# Tuning a nanobody against a Daphnia SleB domain protein

The target was a cell wall hydrolase SleB domain-containing protein from Daphnia, possibly just one domain of it: MTENVSLDRSTPQGKQNYDILKKTLIGEAASESEEGQRAIFWVIYNRVRGNNTYWYDAFEGNNIVGVCLAKHQFECWNPGEESDDLIKNLNTSWAKKKMAEIDEWLPRVFEEQNPIGECDHYNNPNKKEDWKELSCINNLDFVKTIGNHHFYRTKPI

The starting binder was this nanobody (VHH): QVQLQESGGGLVQAGGSLRLSCAASRSNIDIRKMNWYRQPPGMQRELVATILMGDVTNYADSVKGRFTISRDRARNTVYLQMNSLKPEDTGVYYCNAKIEDRWTGDENEYWGQGTQVTVSS

The predicted pose of the binder on its target:
Amino acid sequence: MTENVSLDRSTPQGKQNYDILKKTLIGEAASESEEGQRAIFWVIYNRVRGNNTYWYDAFEGNNIVGVCLAKHQFECWNPGEESDDLIKNLNTSWAKKKMAEIDEWLPRVFEEQNPIGECDHYNNPNKKEDWKELSCINNLDFVKTIGNHHFYRTKPI
Amino acid sequence: QVQLQESGGGLVQAGGSLRLSCAASRSNIDIRKMNWYRQPPGMQRELVATILMGDVTNYADSVKGRFTISRDRARNTVYLQMNSLKPEDTGVYYCNAKIEDRWTGDENEYWGQGTQVTVSS
């Protein structure tokens, strides 16, 4: 078992990976279907496996925690207003219910097919701000839409 | 510059409780990660508890179930509630934080000076 992508809550790294990932899914996709949330998990997984230093936080290293907390990669963790809002939302009964729903499938996520293959990016194409980073990247292939999100793969060189 | 100040250490009988505090010296920061370490007499410093963004926590096996890390964001303070203390919990307790300045985006690691915890039989 590769510890950097482990979701085994009986280990310190696995518990941190699981807990941060679940909260990231709330921040990025609370209103999306289970399929949409699974797809975002696989983007995070693919980023860990891709080992791109721009995709993970140097303090946390190349693991699920480091990918989720990487600066400028997942808006919900951006310092200031975004992370303050996420923390407030996580304390609501609504968010706790959504996290309980994620607990029904996340422990078994590796038993299901990866719906997005090697995709390492996504956005909501109807949100102007979501294009800000992607418009600076000219080697992405669109792969598919799930819910409100478009998923993209970095082209092979 | 950020400074971390521990408090709440002292002498306590086995089975007792203490609450340690670690306060950051300024506002307009994000505490991205806070750790409590301890250094038992004659031993190397060891990680006791961690709190990450979103209040995600982890504990060393030796303290799991007895210690609780938490924080008060309004006061920029992190706590370690230590219950059912044992003589083996004796040591200097240090807070360690990875902090981002909200204005500059700079991230730095800071250590407190430590607070002594002594648990007698």

The site spanned target helix residues P12, K15, Q16, D19, I20, K23, V65, L69, W77, S83, D84 and I87, along with loop residues D57, F59, E60, K71, N78 and P79. The nanobody met it with all three binding loops (CDR1, CDR2 and CDR3) and its framework residue R73. Numbering runs sequentially along each chain rather than following an antibody scheme.

However plausible they look, all structures and binding effects here were computed, not measured. Each trial altered the working design, meaning the best one so far, and was compared with it.

## Trial 1: D55S

Predicted affinity for the D55S variant fell sharply. The binder's D55, in CDR2, had only grazed target K23, yet with serine the complex could not be modelled reliably. Aspartate may have offered a helpful charge near the lysine or supported the loop's shape, but so faint a contact does not explain the loss.

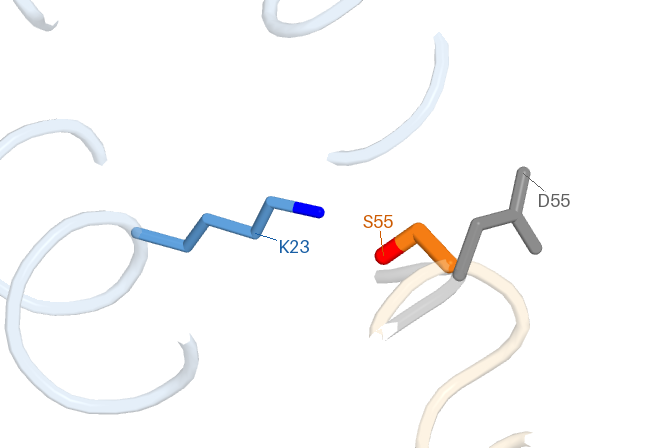
D55S laid onto the earlier pose beside target K23, with the old side chain gray, the new one orange and target residues blue. The close-ups each come from a single predicted structure, whose polar contacts are dashed; the text counts only contacts that most of the models share.

## Trial 2: G54F

Versus the working design, the G54F variant was predicted to be a much weaker binder. G54, also in CDR2, had hydrogen-bonded through its backbone to target K23, and phenylalanine left no dependable binding arrangement. Glycine allows close approaches and unusual backbone angles, and this position probably needed one or both.

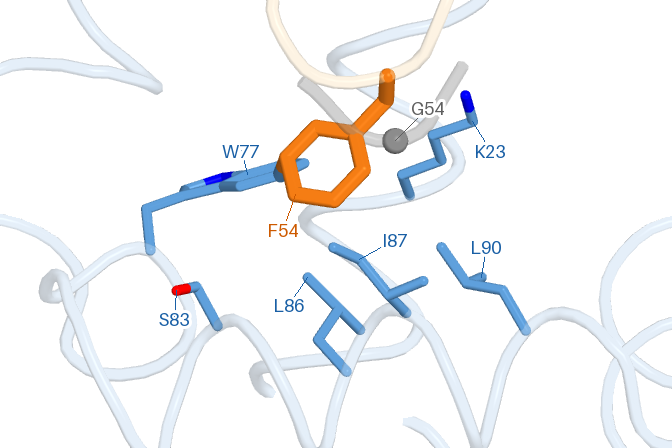
G54F among target K23, W77, S83, L86, I87 and L90.

## Trial 3: W103E and E107Y

Grafting W103E and E107Y onto the working design improved its modelled grip. In CDR3, E107 had rested against target F59 while holding its negative charge near target D57. Tyrosine lay against both residues and hydrogen-bonded to D57, plausibly turning a repulsion into an attraction. The binder's K33 also settled against target E60, and its E109 against F59.

Position 103 made no lasting contact with either side chain. That points to E107Y as the likelier contributor, although neither change was tested alone. Both entered the working design.

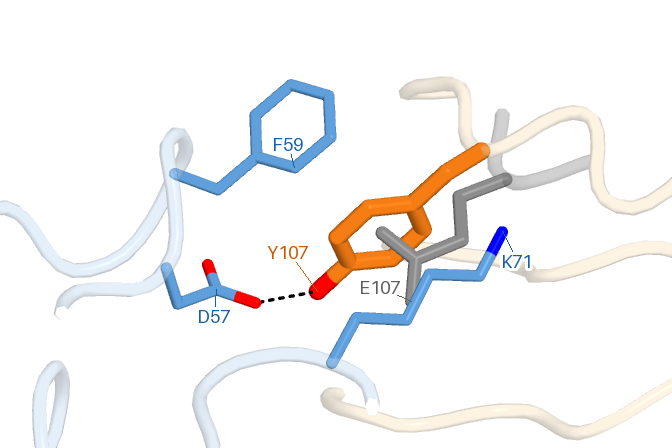
E107Y with target D57, F59 and K71.

## Trial 4: R32N and R102S

Introducing R32N and R102S greatly decreased the binder's computed affinity. R32, in CDR1, had hydrogen-bonded to the backbone of target L69, while R102, in CDR3, had skimmed target G80. The variant docked differently, with N32 just reaching target K23 and S102 making no consistent contact. Losing the long arginine's backbone bond may have mattered, but the two effects could not be separated.

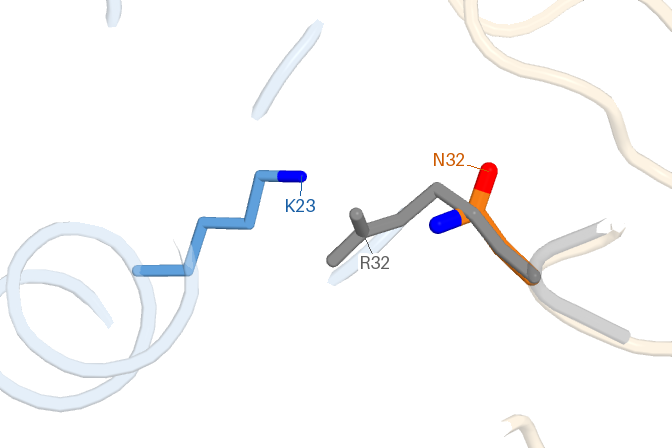
R32N near target K23, with the old binder laid onto the new pose.

## Trial 5: R32M

R32M came next, and the resulting binder was predicted to be looser than the working design. Methionine leaned on target P79 but could not replace arginine's hydrogen bond to the L69 backbone. Although binder V56 gained contact with target Q16, binder N58 lost its hydrogen bond to target K15, and binder E100 no longer nestled against target K71. Position 32 seemed to need both reach and a hydrogen-bond donor.

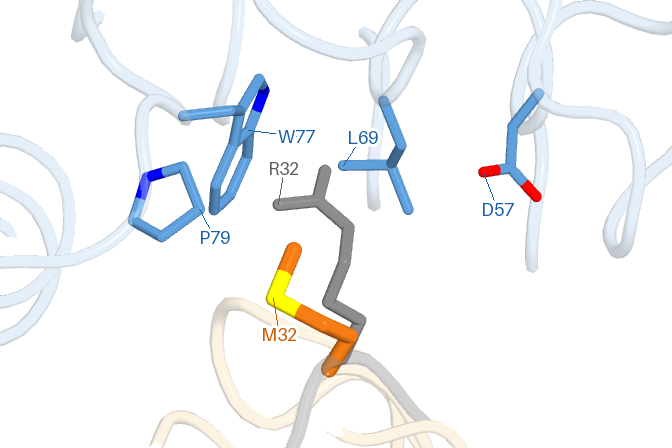
R32M with target D57, L69, W77 and P79.

## Trial 6: D55Y and T57H

For D55Y with T57H, the prediction was severely impaired binding. In CDR2, D55 had lightly brushed target K23 and I87, and T57 had made a backbone hydrogen bond to target K15. No trustworthy complex emerged. Either change could have been responsible, though trial 1 had already suggested that D55 was hard to replace.

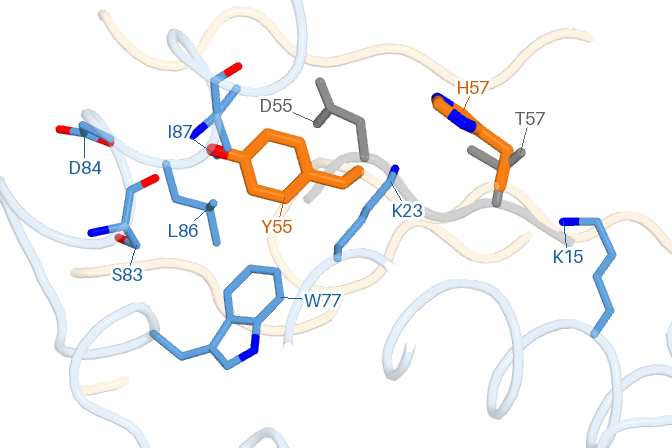
D55Y and T57H laid onto the earlier pose, with target K15, K23, W77, S83, D84, L86 and I87.

## Trial 7: V56Y

Predicted affinity for the V56Y variant dropped steeply. The CDR2 valine had fitted against target D19, I20 and K23, on one face of a helix. With tyrosine, the binder's placement became uncertain, probably because the ring was too large for a spot that suited a compact, branched side chain.

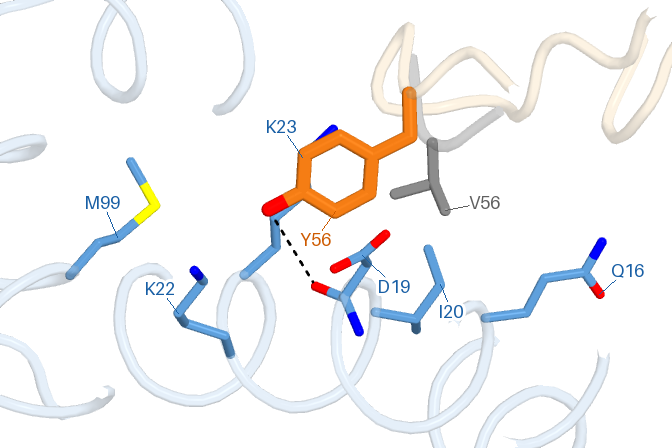
V56Y with target Q16, D19, I20, K22, K23 and M99.

## Trial 8: K33R

Against the working design, the K33R variant was computed to be the stronger binder. The CDR1 lysine had lain against target E60 and formed a salt bridge with it. Arginine kept the bridge and added a hydrogen bond to target Q16, while binder N58 switched a hydrogen bond from target K15 to Q16. Arginine's broad guanidinium group can serve two partners at once, which likely helped. K33R was carried forward.

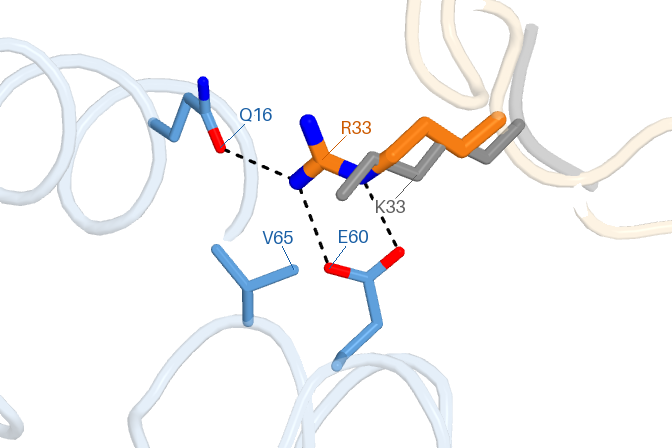
K33R with target Q16, E60 and V65.

## Trial 9: T57D

Adding T57D to the working design left its predicted grip about the same. The new CDR2 aspartate preserved the backbone hydrogen bond to target K15 and added a salt bridge to that lysine. Exposed charges give up favorable interactions with water when they pair, which may be why the bridge brought no clear benefit. Threonine stayed.

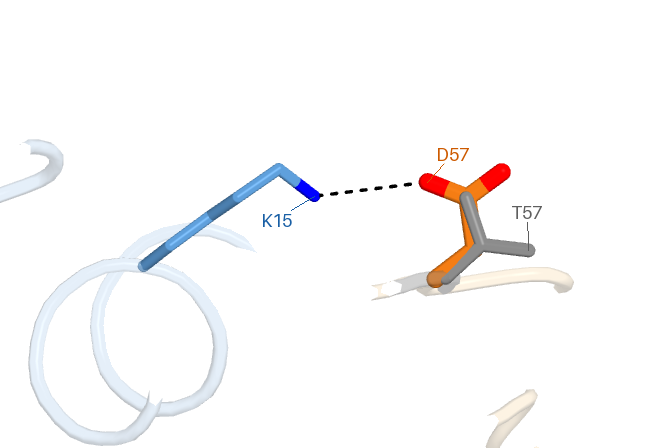
T57D beside target K15.

## Trial 10: L52K and N58A

Introducing L52K and N58A into CDR2 greatly reduced the modelled affinity. L52 had sat against target Q16, I20 and V65. Lysine gave up the hydrophobic partners, instead hydrogen-bonding to Q16 and forming a salt bridge with target E60. A58 still touched Q16 but lacked asparagine's hydrogen bonds to it and to the target's P12 backbone.

The binder also lost R33's bond to Q16, V56's contact with target K23 and T57's backbone bond to target K15. The new polar contacts apparently could not offset this wider disruption, which could have come from either change.

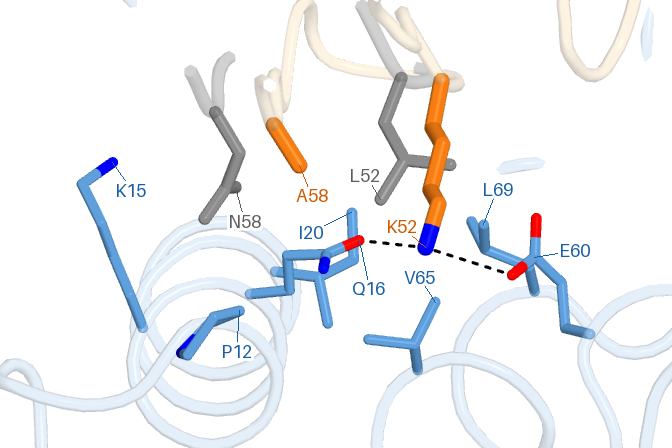
L52K and N58A with target P12, K15, Q16, I20, E60, V65 and L69.

## Trial 11: L52I and K98M

With L52I and K98M, the binder was expected to be about as tight as the working design. Isoleucine in CDR2 kept leucine's contact with target I20, but not those with Q16 and V65. In CDR3, methionine lay against target F59 as lysine had, suggesting that this contact relied on a long chain more than a charge. Binder N58 gained contact with target P12 and lost its hydrogen bond to Q16. Neither change was kept.

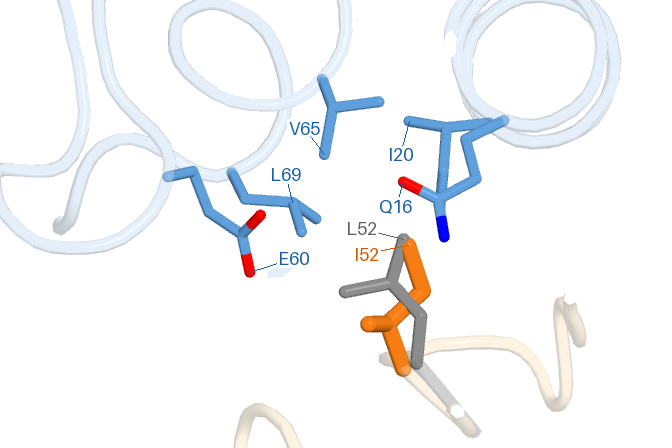
L52I with target Q16, I20, E60, V65 and L69.

## Trial 12: M53K

The calculation for M53K indicated impaired binding. The CDR2 methionine had rested on target L69 and W77. Lysine retained both contacts and added a hydrogen bond to the W77 backbone, while binder N58 lost its bond to the target's P12 backbone. Placing a charge against this hydrophobic patch probably cost more than the new bond returned.

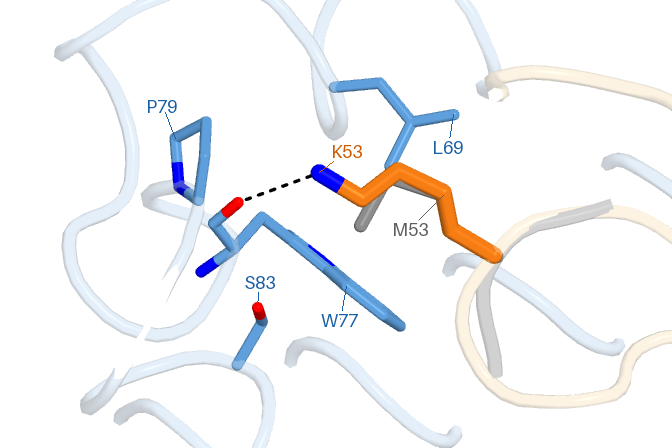
M53K with target L69, W77, P79 and S83.

## Trial 13: T50S

Predicted affinity for the T50S variant stayed roughly level. T50, in CDR2, had made only glancing contact with target Q16, and serine made none that persisted. Binder L52 lost its contact with Q16 too, and N58 its hydrogen bond to it, so these seemed individually modest contributions. The working design kept threonine.

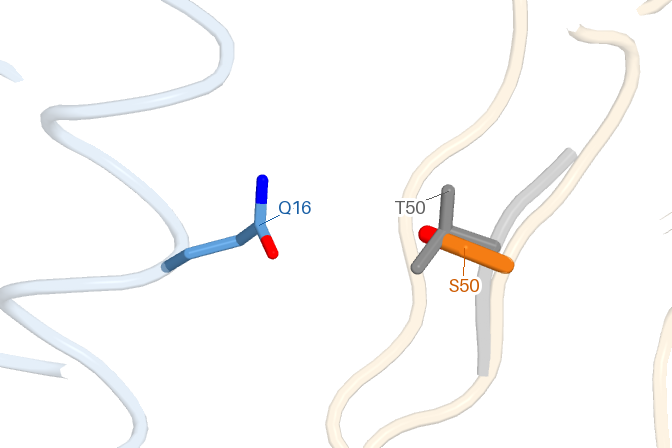
T50S near target Q16.

## Trial 14: D30I

Compared with the working design, the D30I variant was predicted to be the weaker binder. Aspartate and isoleucine at this CDR1 position both lay against target P79, so the contacts do not explain the difference. Aspartate may have better suited the loop's shape or its exposure to water.

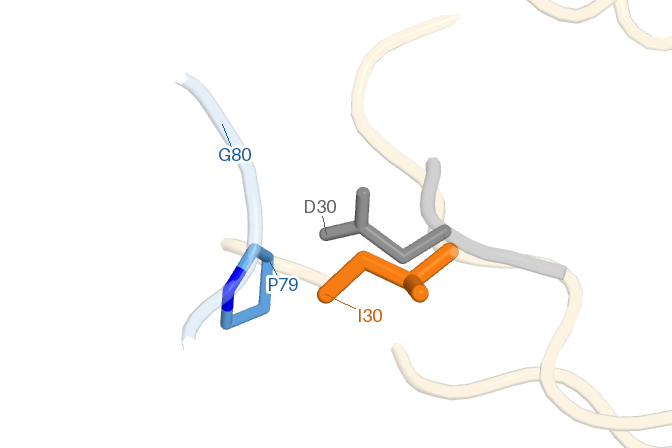
D30I with target P79 and G80.

## Trial 15: L52Y

Putting L52Y into the working design badly loosened its computed grip. The CDR2 leucine had fitted among target Q16, I20 and V65, whereas tyrosine yielded no convincing docked structure. Taken with the lysine and isoleucine variants, this suggested a space suited to a medium-sized aliphatic side chain.

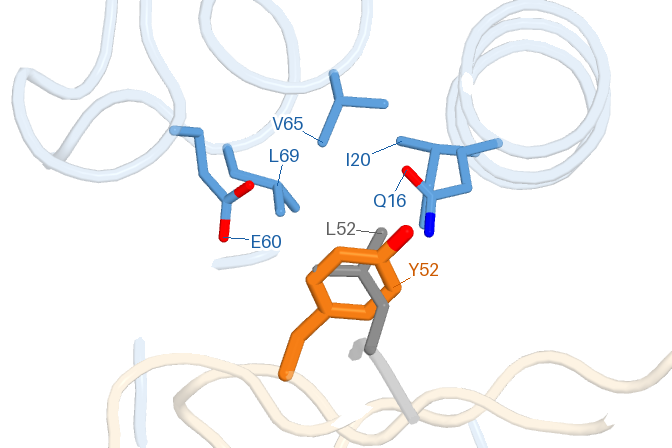
L52Y with target Q16, I20, E60, V65 and L69.

## Trial 16: G54Y

Introducing G54Y into the binder sharply decreased its predicted affinity. As with phenylalanine, the complex could no longer be modelled with confidence, whereas glycine had bonded through its backbone to target K23. The added hydroxyl offered no rescue, consistent with a limit on space or backbone geometry in this part of CDR2.

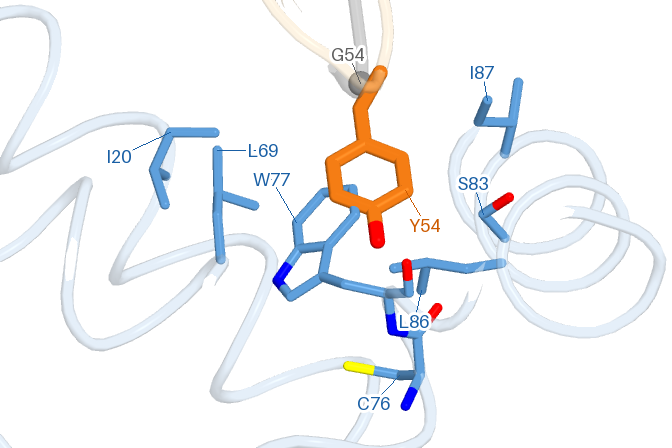
G54Y laid onto the earlier pose, with target I20, L69, C76, W77, S83, L86 and I87.

## Trial 17: R102I

R102I gave a binder that was modelled as tighter than the working design. The CDR3 arginine had skimmed target G80, and isoleucine touched target P79 just as lightly. The clearer differences lay elsewhere: binder R32 gained a hydrogen bond to the target's W77 backbone, and framework R73 a salt bridge with target D84, while binder N58 lost its bond to the P12 backbone. The benefit was therefore probably indirect. R102I joined the working design.

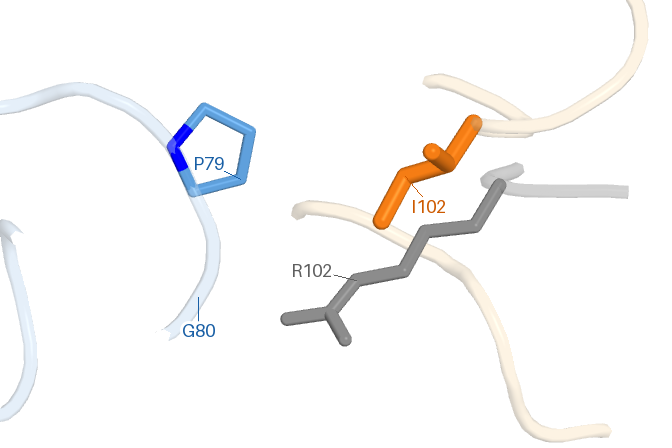
R102I with target P79 and G80.

## Trial 18: T50R and G54S

For T50R with G54S, the computed result was far poorer binding. In CDR2, T50 had grazed target Q16 and G54 had made its backbone bond to target K23. The variant had no reliable placement. Even serine may be too much at position 54, but a bulky, charged arginine at 50 could equally have been the cause.

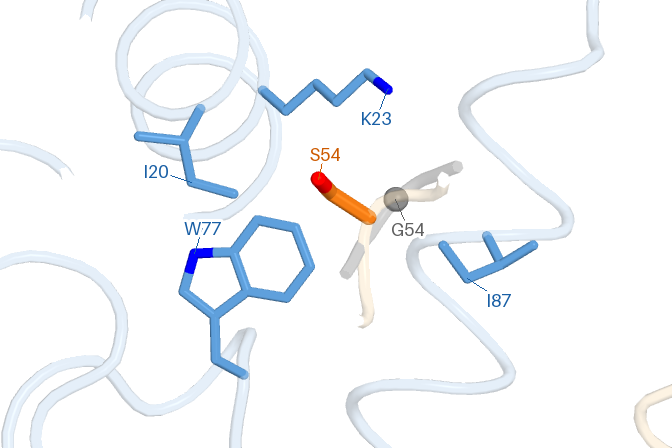
G54S with target I20, K23, W77 and I87.

## The final design

The best design came from trial 17 and carried K33R, R102I, W103E and E107Y. It was predicted to bind far better than the starting nanobody, with a confidently modelled interface.

Its sequence was: QVQLQESGGGLVQAGGSLRLSCAASRSNIDIRRMNWYRQPPGMQRELVATILMGDVTNYADSVKGRFTISRDRARNTVYLQMNSLKPEDTGVYYCNAKIEDIETGDYNEYWGQGTQVTVSS

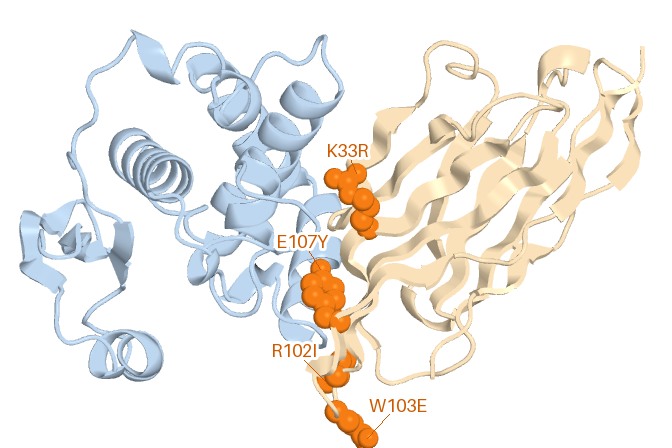
The final complex, with the target pale blue, the binder pale orange and side chains that differ from the start as orange spheres.

## What this target wants

The predictions favor a closely fitted CDR2. That means a medium aliphatic residue at binder position 52 against target I20, V65 and L69, an uncharged methionine at 53 against L69 and W77, and a compact valine at 56 against D19, I20 and K23. They also favor keeping G54 and D55, the backbone bonds from 54 and 57 to target K23 and K15, and probably N58 beside target Q16.

Around this core, they favor arginine at binder position 32 to reach the target backbone and at 33 to link target E60 and Q16, with aspartate retained at 30. In CDR3, they point to tyrosine at 107 against target D57 and F59, a long side chain at 98 against F59, and isoleucine over arginine at 102. Binder E100 and R73 formed salt bridges with target K71 and D84, though neither was varied.

The things to avoid, on these predictions, are aromatic rings at binder positions 52, 54 and 56, a positive charge on the hydrophobic patch, and probably an acidic residue facing target D57. An extra salt bridge or hydrogen bond did not by itself ensure better predicted binding, so the existing fit is worth preserving first.